# Reading a nanobody interface on Mediator subunit 31

An arginine near the start of the target chain stands out at this site, a positive charge beside a helical surface rich in tyrosines and phenylalanines. The target is Mediator of RNA polymerase II transcription subunit 31 from leotiomyceta, and the binder is a 120-residue nanobody (VHH). Nothing here has been assayed: the structures and all effects on binding are computed.

Target sequence: MTTTTTPTRFELELEFVSMLASPTYLSYLASTKILQQPQFVAYLDYLQYWTRPPYVQYLVYPVATLHVLELLQREDFRKDILNPQVVSKLAEELLEGSKRRS

Starting nanobody: EVQLVESGGGLVQAGGSLRLSCAASGFTVSDYVMTWYRQAPGKEREWVAAILPDGKTYYADSVKGRFTISRDNSKNTVYLQMNSLKPEDTAVYYCNVLLVLRGYGLADYWGQGTQVTVSS

A model of the two together, with the target as the first chain:
């Protein structure tokens, strides 16, 4: 593929919000300094619109995704996921949540 | 190429006003969170204000009611209107964008800053 298209804001934000349900991605975020930056906190607040129709309808894992998005609003959670043990525990909870659908 | 160029700084008397501009290229300012930071000599960089894609604005407590962040999408430029300036507002002011990148998350970019000096 030699041609790329510029993604829209909607497409980029959908991708980012969806990645929040990924423990690997959360570990990446925890490894950076961005979790404590006020611009990131403001961005998370702005992203709360994904909780409402029609936006919530595009989420593949809405319960897990919105749960993590809500937790990230909390300063104590943003500090807690700097600890790899906390991220591992969250990963187990998200995996168990996806298995319960049967 | 992402570029942020701040302008509008200068020397002003306490109680005065200044408007800072941040001209952006390489991205659309209304698609991302745009932020003003400042750094006084010997201090850590301090967040000042942010404007989000939906137009919602946020301010540090120290500047609420005195500073207003805005943007002009036709000029791809973000502004910081600073009123009732105090000597404590003396700092280099930086424009910042938080870009959303495919696959690997977020990256922030900074301008080179513009000096604001408030004399008593």
């Amino acid at each position: 593929m030699t041609t790329t298209t510029t993604p829209t804001r909607f497409e980029l934000e959908l991708e980012f919000v969806s990645m929040l349900a990924s423990p690997t991605y959360l570990s990446y975020l925890a490894s950076t300094k961005i979790l404590q930056q006020p611009q990131f906190v403001a961005y998370l607040d702005y992203l709360q619109y994904w909780t409402r129709p029609p936006y919530v309808q595009y989420l593949v894992y809405p319960v897990a995704t919105l749960h993590v998005l809500e937790l990230l609003q909390r300063e104590d959670f943003r500090k807690d996921i700097l600890n790899p043990q906390v991220v591992s525990k969250l990963a187990e909870e998200l995996l168990e949540g996806s298995k319960r659908r049967s | 190429e992402v570029q942020l160029v701040e302008s509008g700084g200068g020397l002003v008397q306490a109680g005065g006003s200044l408007r800072l501009s941040c001209a952006a290229s390489g991205f659309t300012v209304s698609d991302y969170v745009m932020t003003w930071y400042r750094q006084a000599p010997g201090k850590e960089r301090e967040w000042v204000a942010a404007i989000l894609p939906d137009g919602k604005t946020y301010y540090a407590d120290s500047v609420k009611g005195r500073f207003t962040i805005s943007r002009d999408n036709s000029k791809n430029t973000v502004y910081l209107q600073m009123n009732s300036l105090k000597p404590e507002d003396t700092a280099v002011y930086y424009c910042n964008v938080l870009l959303v990148l495919r696959g690997y998350g977020l990256a922030d970019y900074w301008g080179q800053g513009t000096q604001v000096t408030v004399s008593s």

Numbering runs sequentially along each chain, with no antibody scheme. Every mutation is in the binder, and each candidate is made from and compared with the parent sequence, meaning the best design so far.

At the start, the binder's CDR1 meets that arginine, target R9. CDR2 lies along target A42, Y43, D45 and Y46, while CDR3 reaches target L12, E15, F16 and F40. Binder framework residues Y37 and W47 meet target Q39 and P38, respectively.

## CDR1 and CDR2 around target R9 and Y46

P53L is evaluated for its effect on binding, and the predicted call is strongly unfavorable. In the parent, this CDR2 proline rests against target R9 and Y46. With leucine, the model cannot settle on a complex, so there are no new contacts to read. Proline is compact and restrains the backbone, and leucine plausibly gives up both advantages.

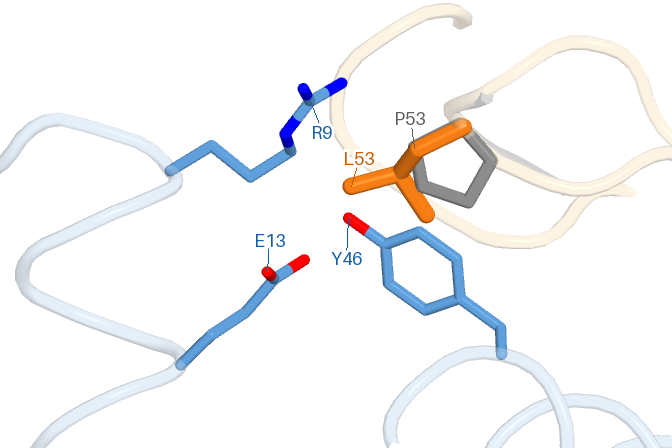
P53L laid onto the parent's pose near target R9, E13 and Y46, with the old side chain gray, the new one orange and target residues blue. These views use one predicted model apiece and draw its polar contacts as dashes; the discussion ignores those that don't recur across predictions.

Computationally, the binder carrying P53I binds far less well than the parent. Isoleucine branches closer to the backbone than leucine does, but again no reliable arrangement emerges. Hydrophobicity alone seems a poor substitute for the proline ring beside target R9 and Y46.

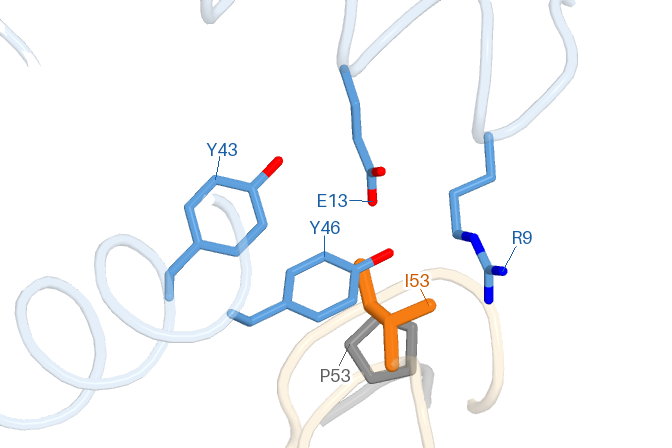
P53I overlaid on the parent's pose, with target R9, E13, Y43 and Y46.

Predicted binding strength for S30R is about level with the parent's. This CDR1 serine makes a backbone hydrogen bond to target R9, whereas the arginine only grazes that residue. Losing the bond has little apparent cost, which suggests it is a minor one. S30 stays.

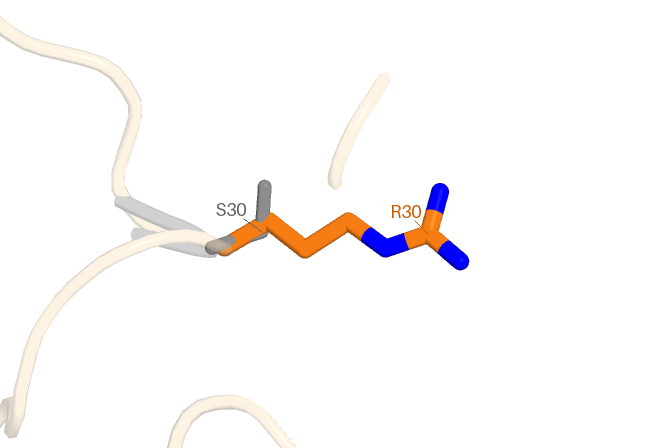
S30R, with no target residue close enough to draw.

With P53W and Y58G together, predicted affinity falls sharply. The CDR2 proline beside target R9 and Y46 becomes a bulky indole, and binder Y58 loses the ring that lies on target A42 and hydrogen-bonds to target D45. The pose becomes uncertain. Either mutation could be responsible, though the result fits the other proline replacements.

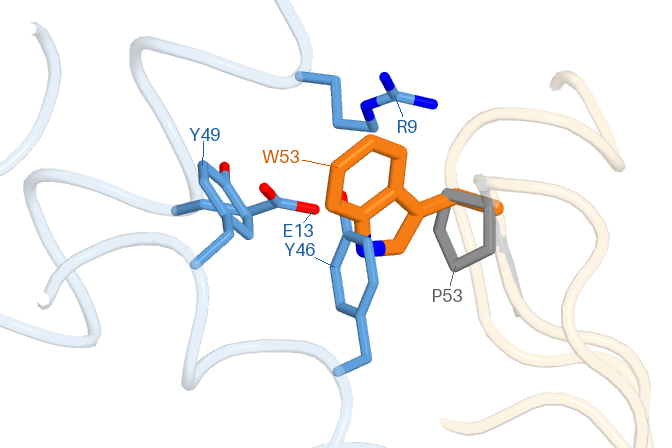
P53W superimposed on the parent's pose among target R9, E13, Y46 and Y49.

For L52F with R102K, the modelled consequence for complex formation is a large loss. In the parent, CDR2's L52 nestles against target A42, Y43 and Y46. CDR3's R102 lies along target P7 and L12 and forms a salt bridge with target E15. Phenylalanine may crowd the first spot, and lysine keeps the charge but lacks arginine's flat tip. With no dependable structure, the two effects cannot be separated.

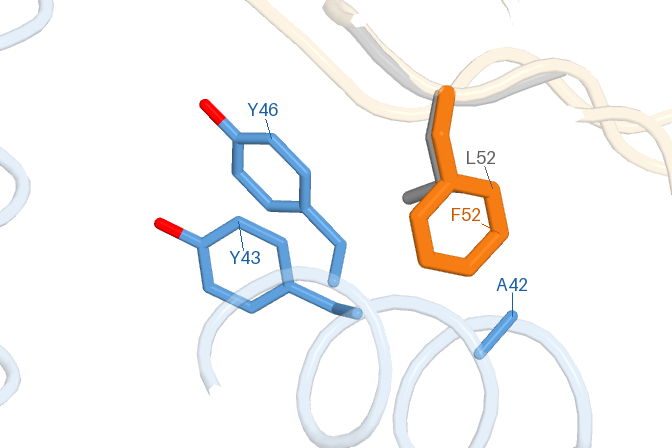
L52F placed on the parent's pose beside target A42, Y43 and Y46.

S30K yields a binder expected to grip the target about as firmly as the parent does. Lysine keeps the backbone hydrogen bond to target R9, and neighboring binder D31 gains a salt bridge to the same arginine. That brings no clear benefit, so the parent stands. Position 30 seems tolerant of long, positive side chains.

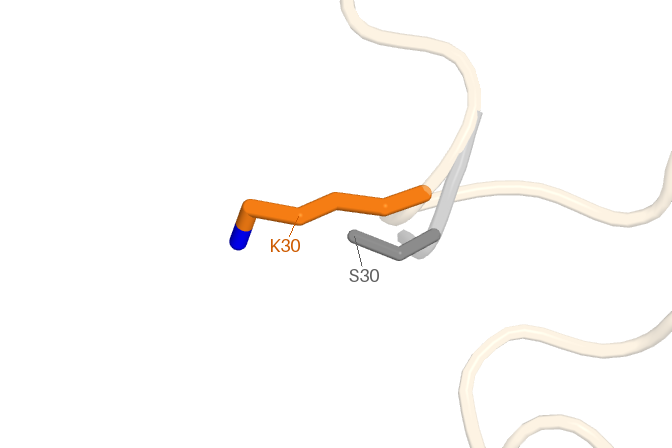
S30K, shown without target residues because none is near enough.

## The base of CDR3 and the neighboring CDR2

For L98S, the computed verdict is strongly unfavorable. This CDR3 leucine leans on target Y43, near target F40, and the serine version has no trustworthy pose. A small polar group probably leaves that aromatic surface poorly covered.

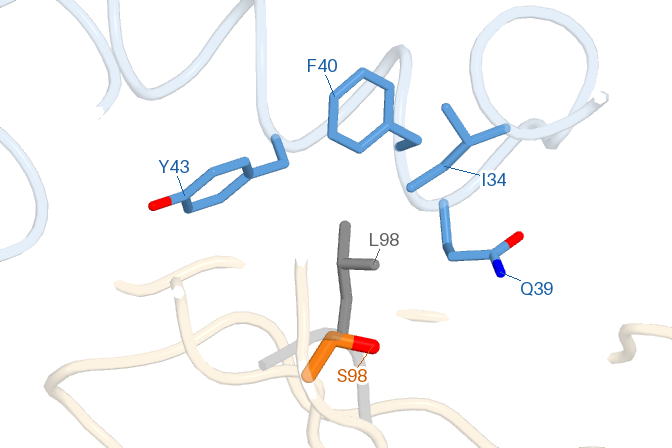
L98S with target I34, Q39, F40 and Y43.

In the model, the binder carrying K56P and N96Y binds less well than the parent. K56P removes a CDR2 salt bridge to target D45 and constrains the backbone. N96Y puts a large ring at the base of CDR3, where asparagine only brushes target Q39. The complex is too uncertain to show which matters more.

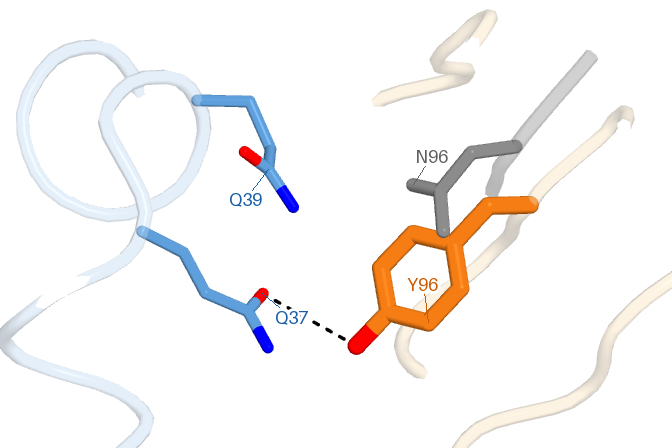
N96Y beside target Q37 and Q39.

Modelled binding strength for L52Y with D108W is far lower than the parent's. Tyrosine replaces the leucine against target A42, Y43 and Y46, and tryptophan replaces a CDR3 aspartate at the fringe of target Q39. No convincing pose results. Both candidates with an aromatic at position 52 fare badly, which hints at limited room, but each carries a second mutation.

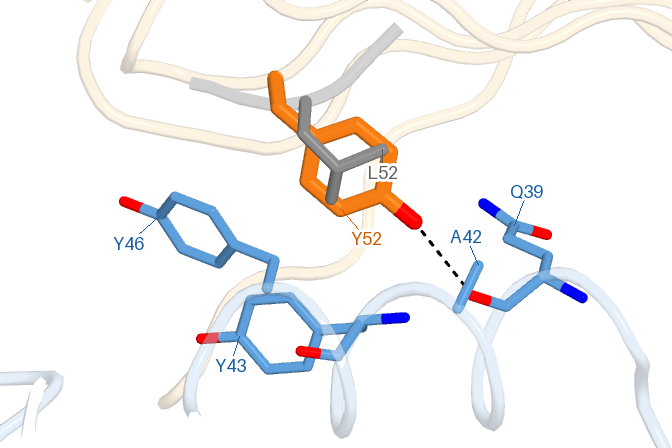
L52Y with target Q39, A42, Y43 and Y46.

## CDR3 along target E15, F16 and F40

With G103A, predicted affinity goes up. Alanine keeps the backbone hydrogen bond that glycine makes to target E15. Elsewhere, binder Y104 now lies against target M19 and Y25, and binder V33 picks up target Q39. The methyl group may steady the CDR3 loop in a useful shape, since alanine allows fewer backbone conformations. G103A joins the parent sequence.

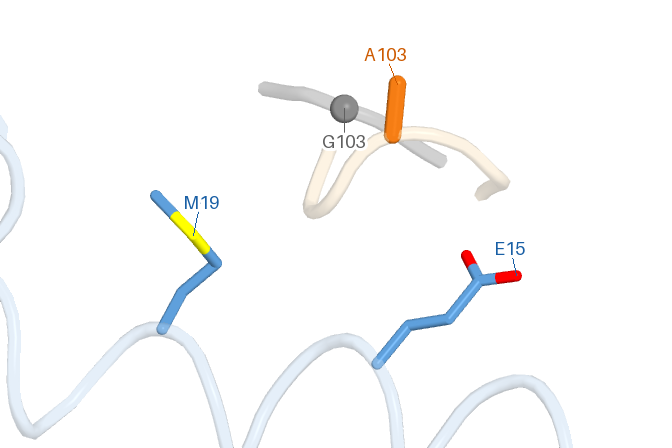
G103A near target E15 and M19.

The expected effect of L98Y on complex formation is a large loss. In the updated parent, L98 sits against target F40, and with tyrosine the model finds no secure placement. Given the serine result, this spot seems to need a hydrophobic side chain of about leucine's size and shape.

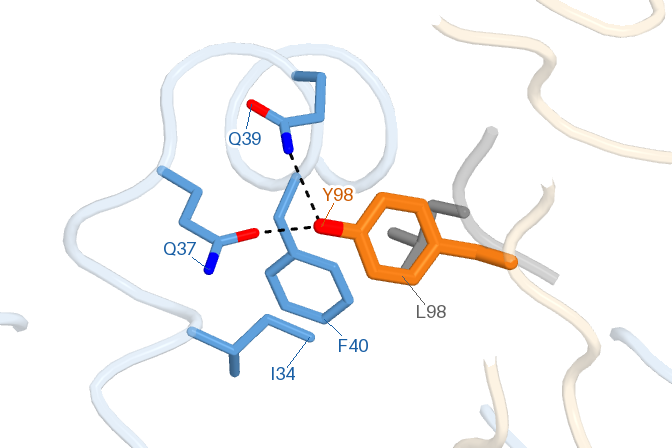
L98Y among target I34, Q37, Q39 and F40.

Y104G yields a binder predicted to hold the target more firmly than the parent. The ring's contacts with target M19 and Y25 vanish, while the backbone hydrogen bond to target Y25 survives. The contacts alone do not explain the gain, although glycine might let the loop turn with less strain. It also makes the ring contacts a doubtful explanation for the benefit of G103A. Y104G is carried forward alongside it.

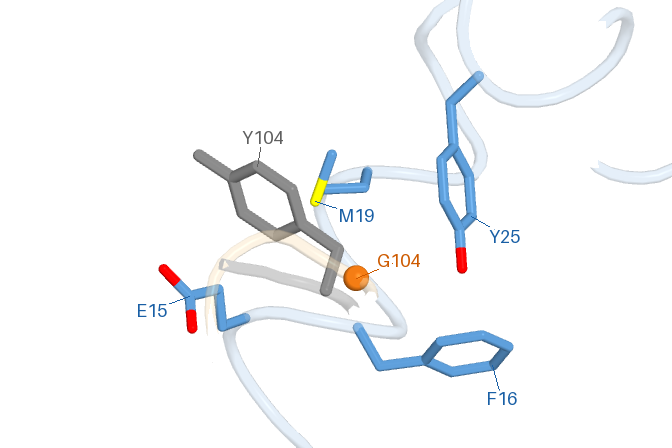
Y104G with target E15, F16, M19 and Y25.

The predicted call on L101F is neutral. Leucine and phenylalanine both merely skim target L12, and binder V100 loses its contact with that residue. This CDR3 position seems too peripheral for a larger hydrophobe to help, so L101 remains.

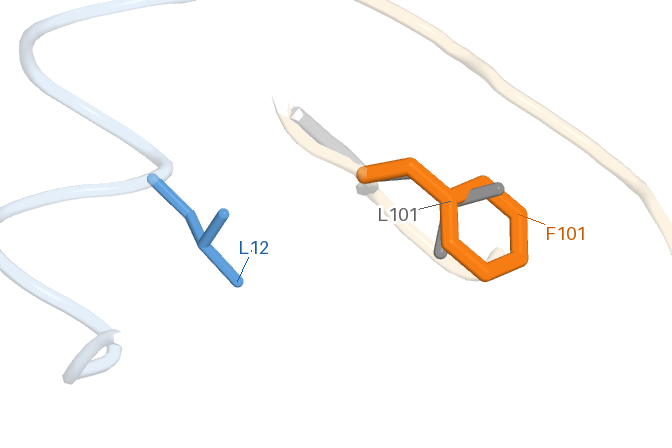
L101F next to target L12.

Computationally, the binder carrying K56S and L106I binds comparably to the parent. By now K56 only brushes target D45, and serine makes no lasting contact. In CDR3, L106 lies against target F16, I34 and F40, and isoleucine keeps all but F40. The pair is tolerated, plausibly because the lysine does little and the hydrophobic patch stays mostly covered. Neither mutation is kept.

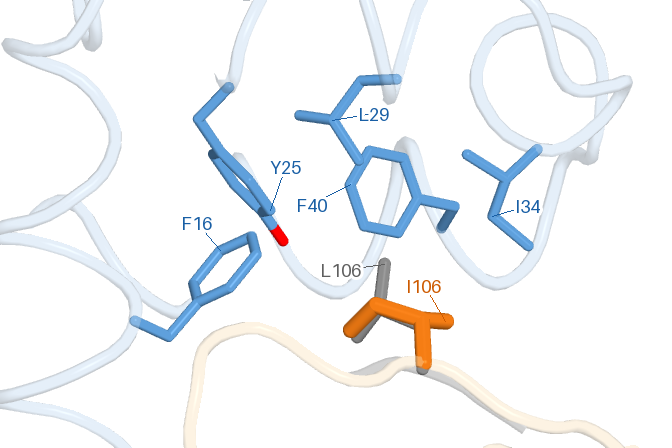
L106I amid target F16, Y25, L29, I34 and F40.

Computed binding strength for L98A is far below the parent's. Leucine now touches target Q39 and F40, whereas alanine holds no steady contact. Binder V100 also loses target L12, and binder L106 loses target F16. L98 may therefore brace the rest of CDR3 as well as meet the target, which would fit the results for serine and tyrosine.

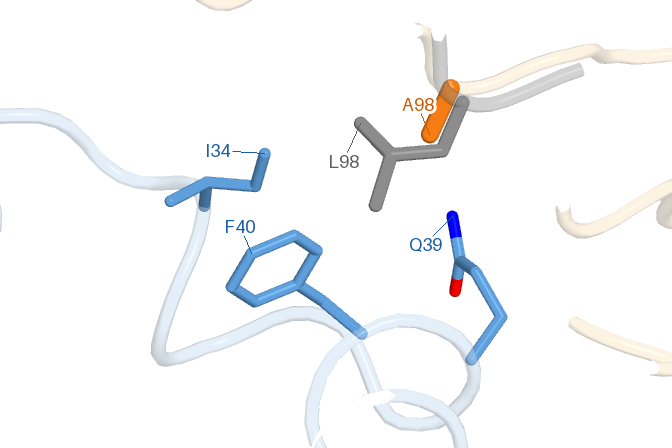
L98A with target I34, Q39 and F40.

## CDR1 and CDR2 along the helix from target Q39 to Y46

With T35E, predicted affinity drops steeply. This threonine at the end of CDR1 sits against target Q39, which also hydrogen-bonds to binder Y37. The glutamate version gives no reliable complex. A longer, charged side chain is probably hard to accommodate there without a positive partner.

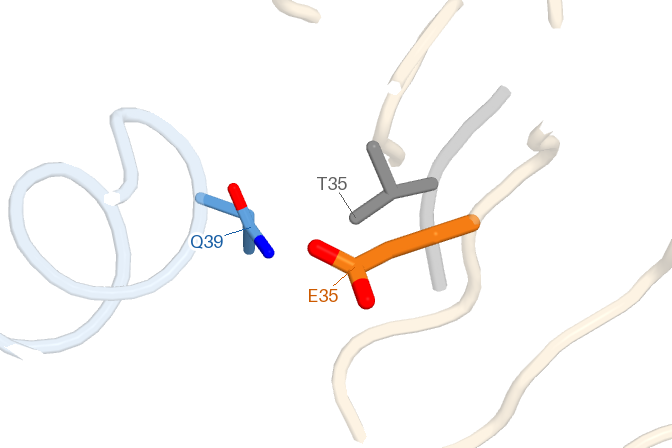
T35E beside target Q39.

For Y32E with D54E, the modelled consequence is a large loss of binding. CDR1's position 32 trades a faint contact with target L12 for a salt bridge to target R9. In CDR2, D54 rests on target Y46, but the longer glutamate hardly reaches the ring. Binder L52 and Y58 lose target A42, and binder P53 loses target R9. The new charge pair apparently cannot offset a loosened CDR2, though neither mutation is isolated.

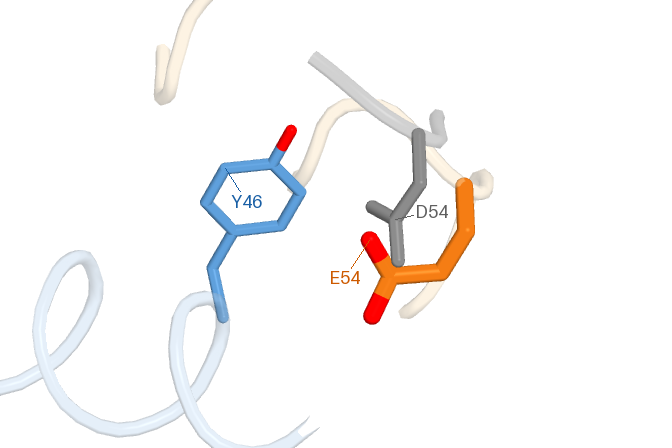
D54E next to target Y46.

Y58R yields a binder expected to hold on about as firmly as the parent. The tyrosine lies against target A42 and D45 and hydrogen-bonds to the latter, while arginine only grazes D45 despite its complementary charge. Binder P53 gains a backbone hydrogen bond to target R9, but binder T35 loses target Q39 and binder V100 loses target L12. These shifts may roughly cancel, and the parent is unchanged.

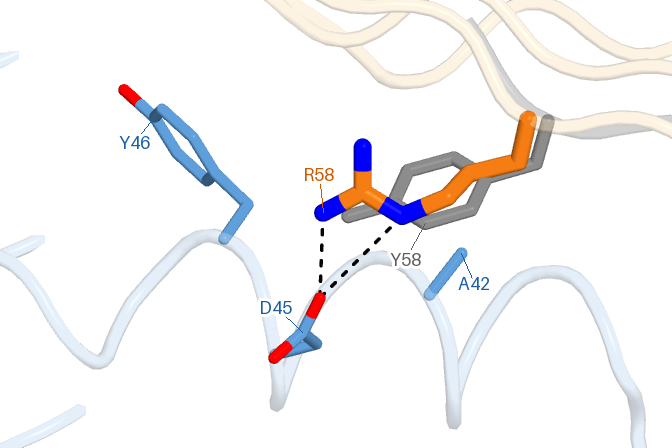
Y58R with target A42, D45 and Y46.

For L52V with Y58K, the predicted call is favorable. Valine keeps target A42 and Y46 but gives up target Y43. Lysine lies along target A42 and D45, as tyrosine does, and replaces the hydrogen bond to D45 with a salt bridge. Binder T35 and V100 lose target Q39 and L12, respectively. The smaller valine may help CDR2 seat the charge pair, but the credit belongs to the mutations jointly, and both are kept.

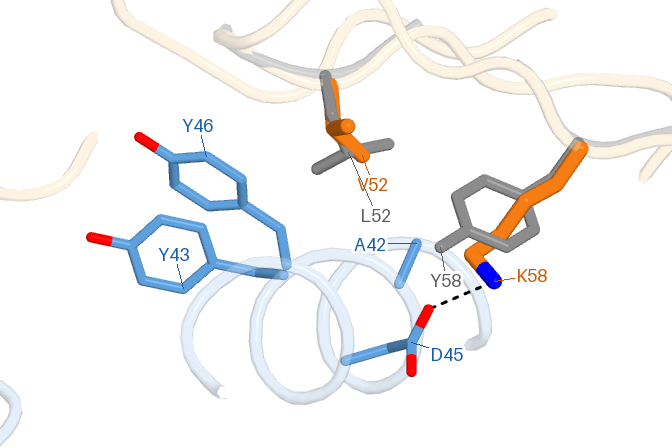
L52V and Y58K with target A42, Y43, D45 and Y46.

## The whole complex

The best design carries L52V, Y58K, G103A and Y104G. It is predicted to bind far better than the starting nanobody, and its modelled interface is confident.

Final nanobody: EVQLVESGGGLVQAGGSLRLSCAASGFTVSDYVMTWYRQAPGKEREWVAAIVPDGKTKYADSVKGRFTISRDNSKNTVYLQMNSLKPEDTAVYYCNVLLVLRAGGLADYWGQGTQVTVSS

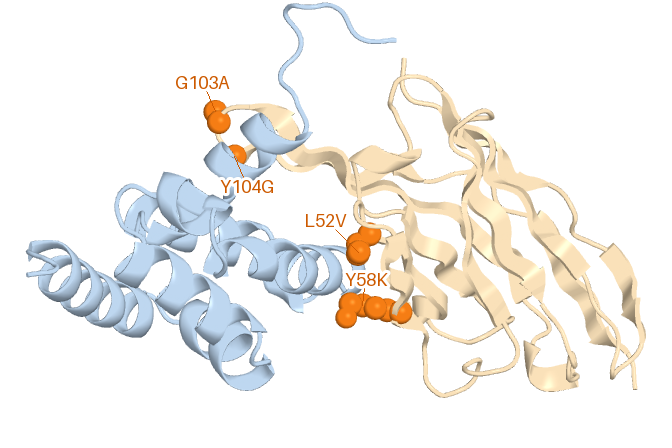
The whole final complex, with the target pale blue, the binder pale orange and side chains that differ from the start as orange spheres.

## What this target wants from a binder

The predictions favor keeping binder P53 against target R9 and Y46, and binder L98 against target Q39 and F40. Every replacement tried at either position fares much worse. Nearby, they favor a compact valine at binder 52, over target A42 and Y46, together with a lysine at binder 58 that pairs with target D45.

In CDR3, the model prefers alanine at 103 and glycine at 104, whose backbones hydrogen-bond to target E15 and Y25. The best design also has aliphatic binder L106 over target F16, I34 and F40, and binder R102 paired with target E15. Binder Y37 and D108 hydrogen-bond to target Q39, though none of these supporting residues is tested alone.

The predictions argue against glutamate at binder 35 and, less firmly, against aromatics at 52 and the Y32E and D54E combination. Binder positions 30 and 101 tolerate the changes tried without gain. Overall, the model favors well-fitted side chains of modest size, and an added ring or salt bridge does not by itself promise better predicted binding.